# Substitutions in a nanobody modelled against a scramblase-related protein

## The starting design

The starting design is a 122-residue nanobody set against a phospholipid scramblase-related protein from Nocardioidaceae, possibly a single domain of it. Each effect rests on how a structure prediction model rates the interface, so structures and outcomes alike are computed, not measured.

Target: MQKIEVASIAGGADLAILSEPVLVINQKGKLVELRAEYAIYDRNGLQVAAVRGKRLSSRMQVVDMEGRPLFDLRRESNLLTSKVVVADEYGGKTGRIVPSMNPNKKDRRFKLEDAGNKLIGAVHSDDRGRHRDFHVQDTGGSVVARITKTRASLAKELFTKGDNYVVEFPGHVTGPLRLLSIAAALVVDTAFHQR

Starting nanobody: QVQLQESGGGSVQAGGSLTLSCAASGYSISSYNTGWFRQAPGKENEGVAAISASDGSTTYADSVKGRFTISRDNAKDTVYLRMNSLKPEDTAIYYCASARPEEGGAGLYPYWGQGTQVTVSS

Co-folded model of the target and the binder:
């Protein structure tokens, strides 16, 4: 199903990050990160958002192409857990991403919780410890997003030969679970990239 | 080799007390963060208490704060969990886990014991 935003024909920017069926998250090099650590593109290579804040920092802010806030990730950590709180443009909590404690290190998962800390989904690794393929399930077990780390680019001129995270939404996921799925791609990058 | 062995589990009535021990071998516990985690039937592991390698500072889950105390004896390479005012919802398999400070915290503990059962009956 195609989810191209028809409203952009009317000459205005749209909130593509909330509706596009595919998003590509690309980490730019150090010299081009003046105000952004990552860029977020649609499937056609149009940049729709930027991520400000250094990797592994306590805060990352997702902004539109005019620099206006879309949502935030804020890390709350202690010796027992590292929670990532996701907040909207007004600072209102949308939900959080919470790592599951598991003696089997290769089967790490992240819980996705709503603003009231109720479970609404989970992120699972699909590639037995390589940490390149993940899927997001709701509580009913339906896959609402897929997150894939890949070197393939949508177009050569838009990306260097670095890694990308491709986030695919096979259905019409909306609301907190959509935002948490996008935020989860950033969380898995920071959780596993420090190798 | 880093190894951890829990002991001190058992059955107790609500309101009772138990002390769990985590004996470490192959490393000095003064160099590692240590945490206690628990898994109740049908549930995922949750963090209970942790103690920092460097300064001995402690962290507790809200559900056990005021009832449980984590401590360590560096000379014996043993970490303890003293559990008071036990409730039926504390029933679980309790695991100790350890990590170097650069590896651990935030649920990223690579070394785990085998677990010890605690059962609290009403």
């Amino acid at each position: 199903m195609q989810k191209i935003e028809v409203a952009s024909i009317a000459g205005g920017a749209d909130l593509a990050i909330l509706s596009e069926p595919v998003l590509v998250i690309n980490q730019k090099g150090k010299l081009v990160e003046l105000r952004a650590e990552y860029a977020i593109y649609d499937r056609n290579g149009l940049q729709v958002a930027a991520v400000r804040g250094k990797r592994l920092s306590s805060r990352m802010q997702v902004v539109d192409m005019e620099g206006r806030p879309l949502f935030d990730l804020r890390r709350e950590s202690n010796l027992l857990t590292s929670k990532v709180v996701v907040a909207d443009e007004y600072g209102g909590k949308t939900g959080r991403i919470v790592p599951s404690m598991n003696p089997n290190k290769k089967d790490r998962r992240f819980k996705l919780e709503d603003a009231g800390n109720k479970l609404i989904g989970a992120v699972h690794s699909d590639d037995r410890g390589r940490h390149r393929d993940f899927h997001v399930q709701d509580t009913g077990g339906s896959v609402v997003a897929r997150i894939t780390k890949t070197r393939a680019s949508l177009a050569k001129e838009l990306f260097t030969k670095g890694d990308n995270y491709v986030v695919e939404f096979p259905g019409h996921v909306t609301g907190p679970l959509r935002l948490l799925s996008i935020a989860a791609a950033l969380v898995v990058d920071t959780a596993f990239h420090q190798r | 080799q880093v190894q951890l062995q829990e002991s001190g589990g058992g059955s107790v009535q609500a309101g009772g007390s138990l002390t769990l021990s985590c004996a470490a071998s192959g490393y000095s516990i003064s160099s590692y963060n240590t945490g206690w985690f628990r898994q109740a039937p049908g549930k995922e592991n949750e963090g209970v208490a942790a103690i920092s390698a460097s300064d001995g500072s402690t962290t507790y889950a809200d559900s056990v704060k005021g009832r449980f105390t984590i401590s360590r004896d560096n000379a014996k390479d043993t970490v303890y969990l003293r559990m008071n005012s036990l409730k039926p919802e504390d029933t679980a398999i309790y695991y100790c886990a350890s990590a170097r400070p650069e590896e651990g915290g935030a649920g990223l503990y690579p070394y785990w014991g085998q677990g010890t059962q605690v059962t609290v009956s009403s």

Numbering runs sequentially along each chain and follows no antibody scheme.

The nanobody sits across two target loops. At the first, its CDR1 residue Asn33 and CDR2 residues Ala50 and Thr59 pack around target Asn78, Leu79 and Leu80. In CDR3, Tyr109 hydrogen-bonds to the backbone of target Leu79, while Ala106 shares a backbone hydrogen bond with target Asn78 and rests on target Ser82.

The framework meets the second loop. Binder Phe37 and Asn45 lie against target Met101, with Asn45 also bonding to its backbone. Binder Glu44 hydrogen-bonds to target Ser100, and binder Trp112 covers target Pro103. This design serves as the current lead until a mutant outranks it.

## Tyr109His

Tyr109His ranks about level with the current lead and is not kept. The CDR3 tyrosine's hydrogen bond to target Leu79 is lost, and in a shifted pose the histidine packs against target Arg108 and Phe192. Binder Thr59 gains a hydrogen bond to target Asn78, while binder Ala50 leaves target Leu79. The gains and losses appear to cancel.

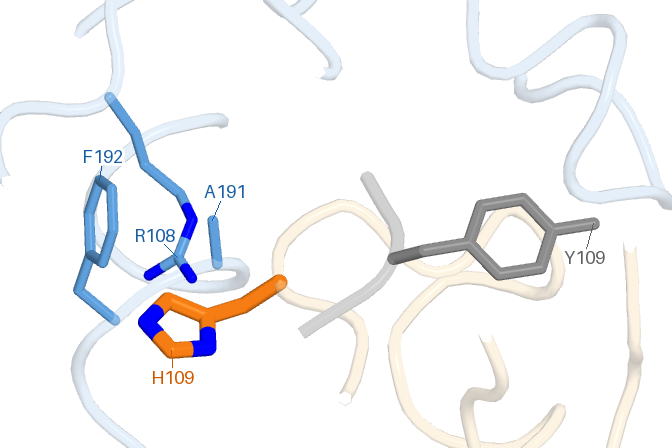
Tyr109His near target Arg108, Ala191 and Phe192, with the old binder laid onto the new pose, the old side chain gray, the new one orange and target residues blue. Only one of the repeated predictions is pictured each time, with dashes for its possible hydrogen bonds; the text counts only contacts that most of the models share.

## Tyr109Phe

Tyr109Phe is predicted to bind worse. Phenylalanine keeps the ring but lacks the hydroxyl with which tyrosine can bond to the backbone of target Leu79, and the model finds no reliable placement for the mutant. Since histidine is tolerated, the position may suit a ring that carries a hydrogen-bonding group.

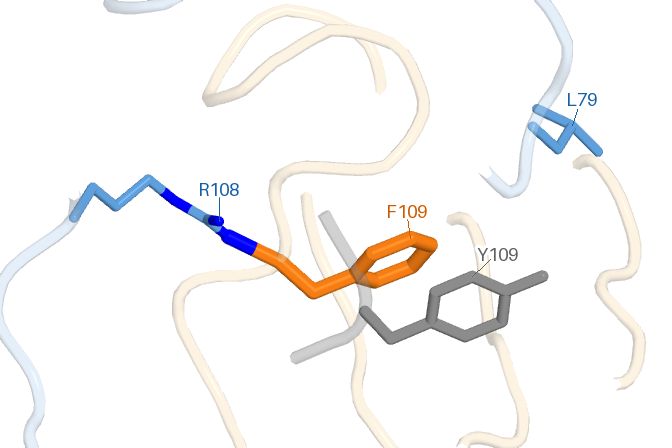
Tyr109Phe beside target Leu79 and Arg108.

## Ser52Ala + Ser57Gly

With Ser52Ala + Ser57Gly, predicted affinity is essentially unchanged. Both CDR2 serines only graze target Leu79, as do their smaller replacements, so the hydroxyls seem to contribute little. The current lead stays.

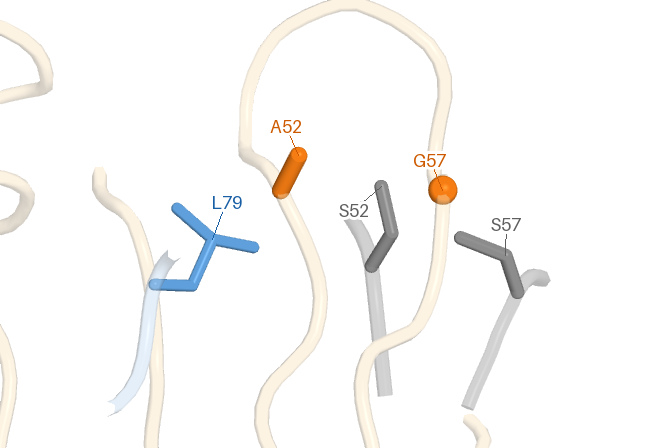
Ser52Ala + Ser57Gly with target Leu79.

## Ser57Glu

The calculation is indifferent to Ser57Glu. Like the serine, the glutamate only brushes target Leu79, and its charge finds no partner. Elsewhere, the backbone of binder Ala106 gains a hydrogen bond to target Ser82, and binder Asn45 loses its bond to target Met101. Position 57 appears too peripheral to matter much.

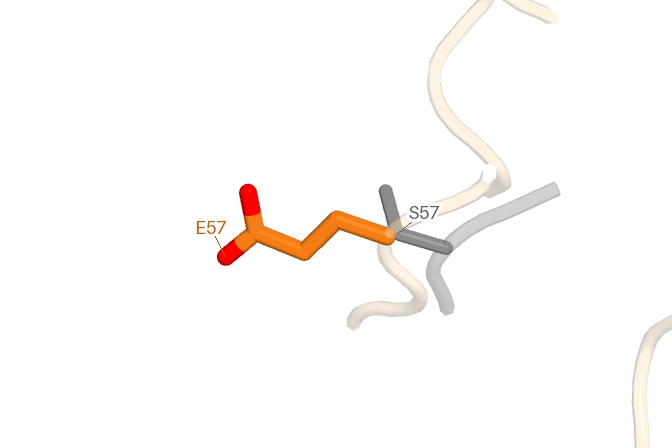
Ser57Glu, with no target residue near enough to draw.

## Ala50Ser + Ala106Pro

Ala50Ser + Ala106Pro ranks lower, and its pose is too uncertain for contacts to be read. Serine brings a polar group to the CDR2 position that packs on target Leu79 and Leu80. Proline restricts the CDR3 backbone and removes its amide hydrogen where the alanine bonds to target Asn78. Either change could be responsible.

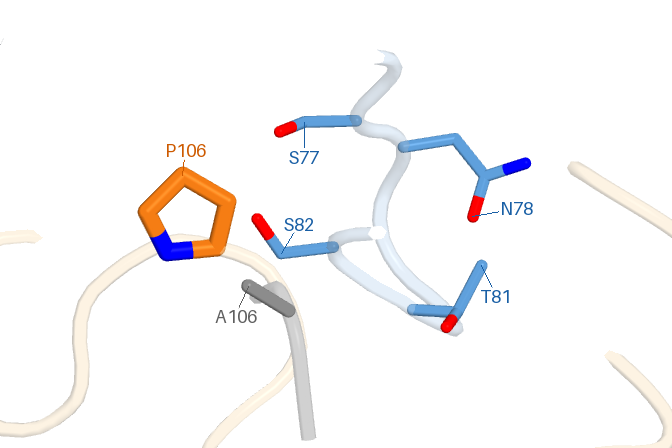
Ala106Pro near target Ser77, Asn78, Thr81 and Ser82, with the mutant laid onto the earlier pose.

## Gly105Gln + Leu108Gly

Gly105Gln + Leu108Gly leaves the modelled interaction about as strong as before and is not carried forward. The pose shifts, and CDR3 position 105 trades glancing contact with target Asn78 and Leu79 for a backbone hydrogen bond to target Ser82. Binder Leu108 has no consistent partner in the current lead, and the glycine merely skims target Ser82, Pro99 and Met101. There is apparently little packing to lose.

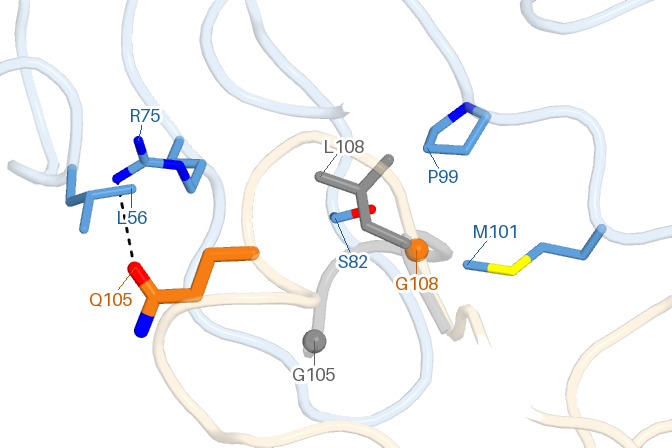
Gly105Gln + Leu108Gly with target Leu56, Arg75, Ser82, Pro99 and Met101, the old binder laid onto the new pose.

## Ser30Lys + Gly107Phe

Predicted affinity rises sharply with Ser30Lys + Gly107Phe, which becomes the current lead. CDR1 position 30 makes no lasting contact as either serine or lysine. In CDR3, Gly107 hardly reaches target Leu80, Thr81 and Met101, whereas Phe107 packs against target Pro99, Ser100, Arg108, Phe110, Ala191 and Phe192. This largely nonpolar patch, where strands meet a helix, suits a broad aromatic ring.

The pose also adjusts. Binder Phe37 reaches target Leu80, and binder Ala106 packs on target Phe110 and bonds through its backbone to target Ser82. The contacts point to the phenylalanine as the source of the gain, although neither substitution is tested alone.

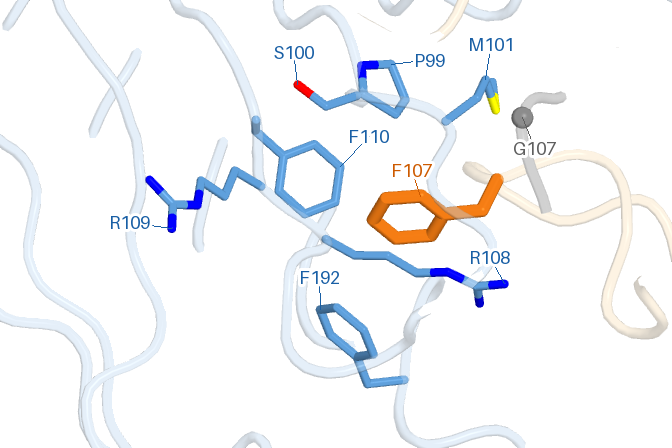
Gly107Phe among target Pro99, Ser100, Met101, Arg108, Arg109, Phe110 and Phe192.

## Pro110Leu

Pro110Leu is disfavored by the calculation. The CDR3 proline lies just at the edge of target Lys105, while the leucine, in a shifted pose, packs on target Phe110 and Ala191. Binder Ala106 loses those same partners, along with its hydrogen bond to target Ser82. Binder Leu108 and Trp112 gain some packing, but the leucine seems to displace a useful neighbor, and the proline may also help hold the loop's shape.

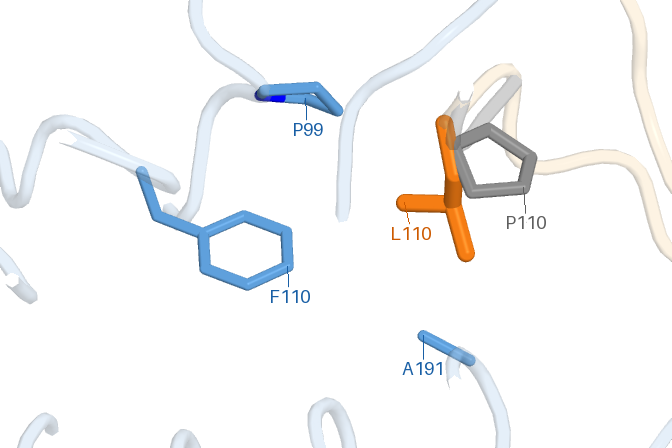
Pro110Leu near target Pro99, Phe110 and Ala191, with the old binder laid onto the new pose.

## Ser52Gly + Tyr109Arg

The modelled interaction gets much weaker with Ser52Gly + Tyr109Arg. CDR2 position 52 gives up only a faint contact with target Leu79. Position 109 loses both its packing and its hydrogen bond there, and places a positive charge close to target Arg108. The pose shifts, pulling binder Ala106 off target Ser82 and Phe110. Charge repulsion and the missing tyrosine are the likelier causes, though the glycine cannot be excluded.

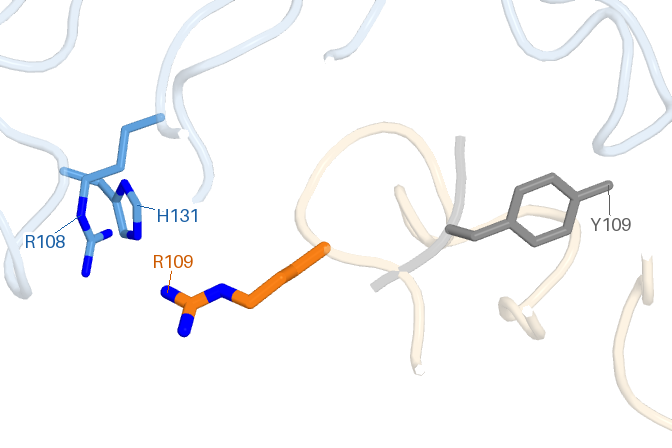
Tyr109Arg near target Arg108 and His131, with the old binder laid onto the new pose.

## Leu108Gly

Leu108Gly ranks far lower and yields no dependable pose. In the current lead, this CDR3 leucine packs against target Leu80, Thr81, Ser82 and Met101, bridging the two target loops, and glycine has no side chain to do so. The same substitution is tolerated alongside Gly105Gln in the starting design, where the leucine lacks those contacts. Its value therefore seems to depend on the pose.

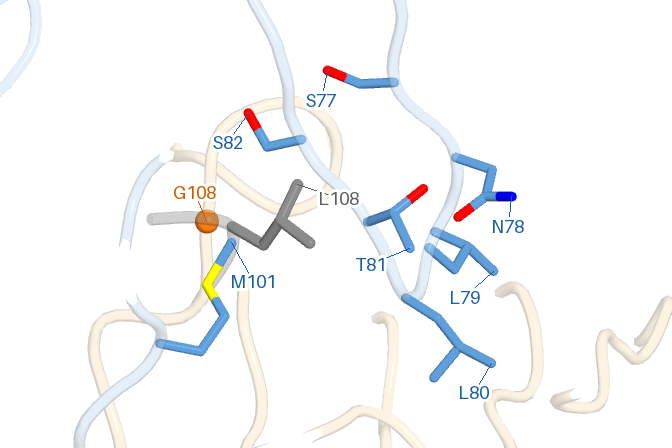
Leu108Gly beside target Ser77 through Ser82 and Met101, with the mutant laid onto the earlier pose.

## Thr59Asn + Tyr109Phe

Thr59Asn + Tyr109Phe is predicted to bind much worse. The nanobody adopts a different pose, although CDR2 position 59 still packs on target Leu80. Binder Phe109 stays against target Leu79 and makes a backbone hydrogen bond to target Ser82, but the tyrosine's bond to Leu79 is gone. This agrees with the loss from Tyr109Phe alone, without ruling out a cost from the asparagine.

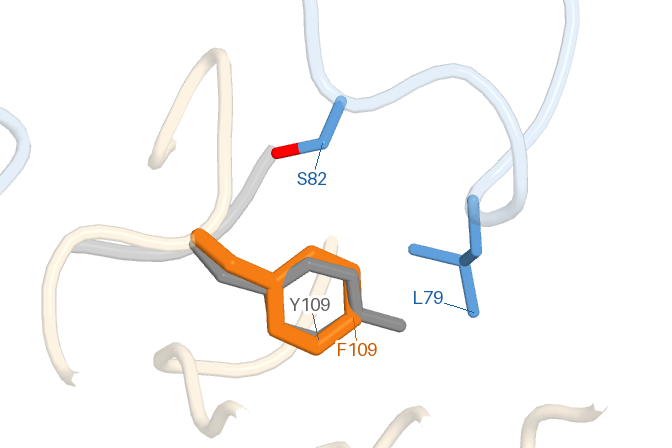
Tyr109Phe near target Leu79 and Ser82, with the old binder laid onto the new pose.

## Leu108Ser

Predicted affinity falls steeply with Leu108Ser. Where the leucine packs between the target loops, the short, polar serine makes only marginal contact with target Ser82 and Met101. Binder Phe107 also slips from target Ser100, and binder Trp112 from target Asn102. Together with the glycine result, this suggests that position 108 needs nonpolar bulk in this pose.

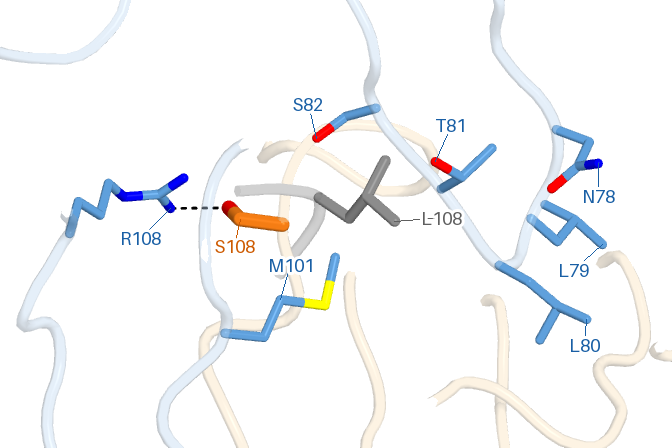
Leu108Ser with target Asn78 through Ser82, Met101 and Arg108.

## Ala106Ile

Ala106Ile is favored by the calculation and becomes the current lead. The isoleucine keeps the CDR3 alanine's backbone hydrogen bond to target Ser82 and its packing on target Phe110 and Ala191, then extends to target Val84 and Pro99. Binder Trp112 also gains contact with target Met101. The larger, branched side chain probably fills hydrophobic space that a methyl group leaves open.

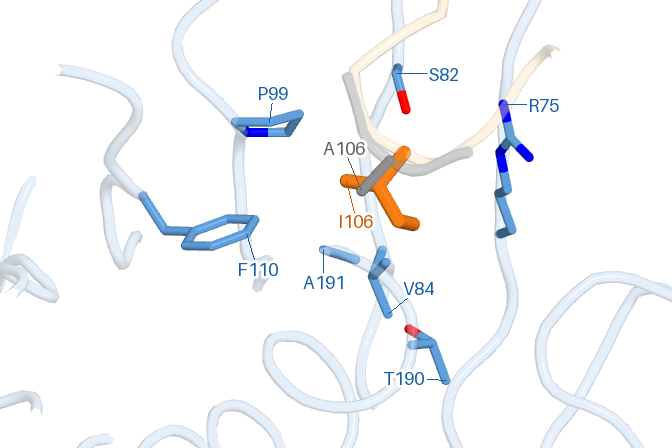
Ala106Ile among target Arg75, Ser82, Val84, Pro99, Phe110, Thr190 and Ala191.

## Glu103Leu + Phe107Leu

Glu103Leu + Phe107Leu ranks below the current lead. CDR3 position 103 goes from no stable contact to a slight touch on target Gln194. Binder Leu107 retains target Phe110, Ala191 and Phe192 but no longer packs on target Pro99 or Arg108. Leucine plausibly covers too little of the patch, though the two substitutions are not separated.

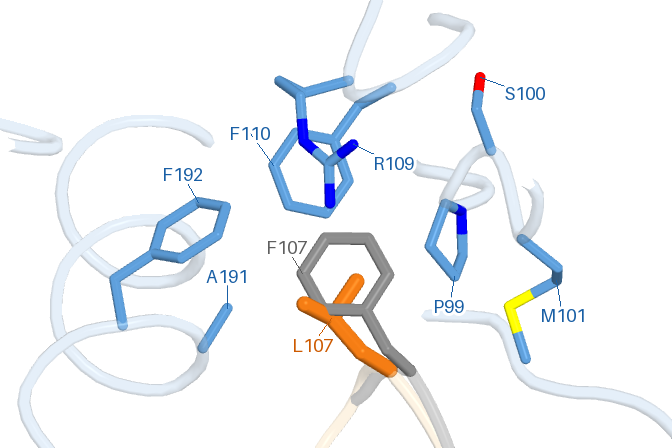
Phe107Leu with target Pro99, Ser100, Met101, Arg109, Phe110, Ala191 and Phe192.

## Asn33Leu

Asn33Leu makes the modelled interaction far weaker. Both residues pack on target Leu79 from CDR1, so the local contact does not explain the drop. The pose shifts, however: binder Asn45 and Ile106 lose their hydrogen bonds to target Met101 and Ser82, binder Ala50 leaves target Leu80, and binder Glu44 approaches the like-charged target Glu113. New framework contacts with target Leu80 and Thr81 evidently do not compensate.

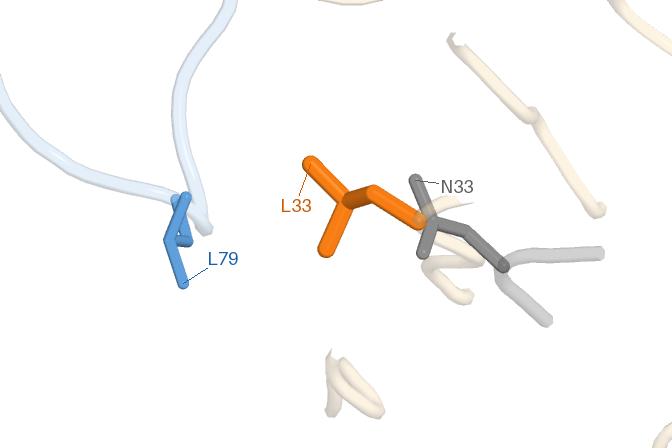
Asn33Leu beside target Leu79.

## Ile51Val

Ile51Val is predicted to bind about as well as the current lead and is not retained. This CDR2 position scarcely meets target Leu79 with either side chain. A new backbone hydrogen bond from binder Gly104 to target Arg75 brings no clear benefit.

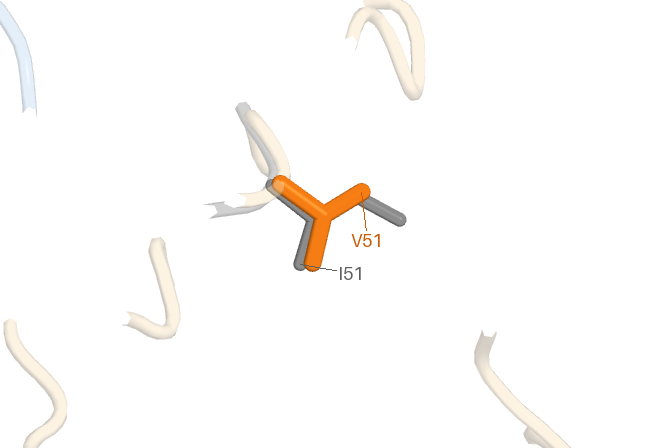
Ile51Val, with no target residue close enough to show.

## Phe107Asp

The calculation disfavors Phe107Asp. The CDR3 aspartate gives up the ring's packing and only grazes target Pro99, Met101 and Arg108, forming no salt bridge with the arginine. Binder Ile106 loses target Ala191, although binder Glu44 gains a salt bridge to target Lys111. A small, charged side chain appears poorly suited to this nonpolar surface.

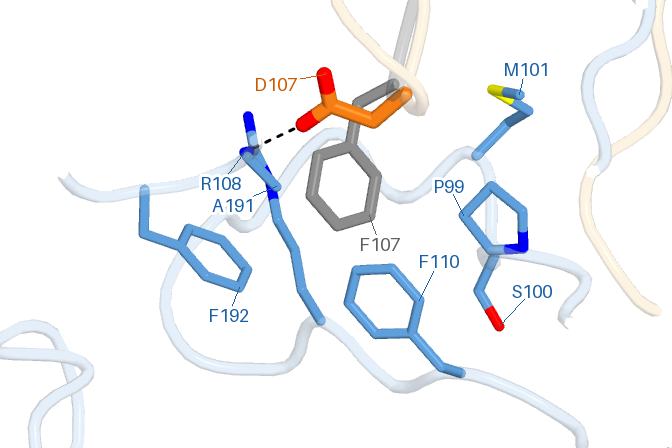
Phe107Asp with target Pro99, Ser100, Met101, Arg108, Phe110, Ala191 and Phe192.

## The final design

The best design carries Ser30Lys + Ala106Ile + Gly107Phe. It ranks far above the starting design, and its interface is predicted with confidence.

Final nanobody: QVQLQESGGGSVQAGGSLTLSCAASGYSIKSYNTGWFRQAPGKENEGVAAISASDGSTTYADSVKGRFTISRDNAKDTVYLRMNSLKPEDTAIYYCASARPEEGGIFLYPYWGQGTQVTVSS

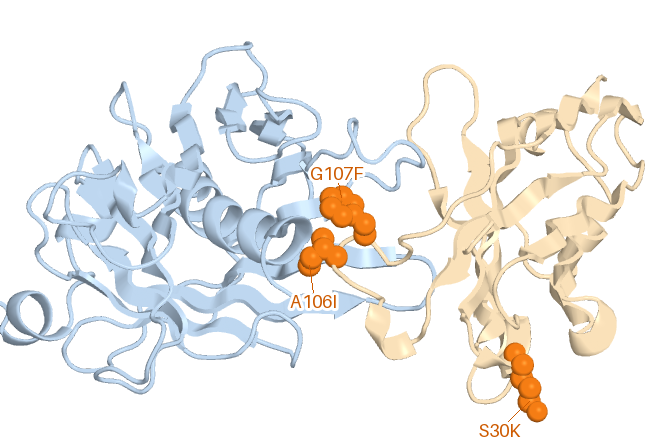
The whole final complex, with the target pale blue, the binder pale orange and side chains that differ from the start as orange spheres.

## What the target wants from a binder

The predictions favor a run of large, mostly nonpolar CDR3 side chains. Binder position 106 does better with isoleucine than alanine, reaching target Val84 and Pro99 while its backbone bonds to target Ser82. Position 107 favors an aromatic ring against target Pro99, Phe110, Ala191 and Phe192. Position 108 favors leucine between target Leu80 and Met101, and position 109 suits a tyrosine that can hydrogen-bond to the backbone of target Leu79.

Around this core, binder Asn33, Ala50 and Thr59 hold target Leu79 and Leu80, while framework Phe37, Asn45, Tyr95 and Trp112 cover target Met101 and Pro103. Binder positions 51, 52 and 57 tolerate conservative changes, and Lys30 has no demonstrated role.

The predictions argue against shrinking binder positions 107 or 108, removing the hydroxyl of Tyr109, and probably placing a positive charge beside target Arg108. Added hydrophobicity is favored where it fills space and preserves the pose, whereas leucine at binder position 33 or 110 shifts the pose and lowers predicted affinity.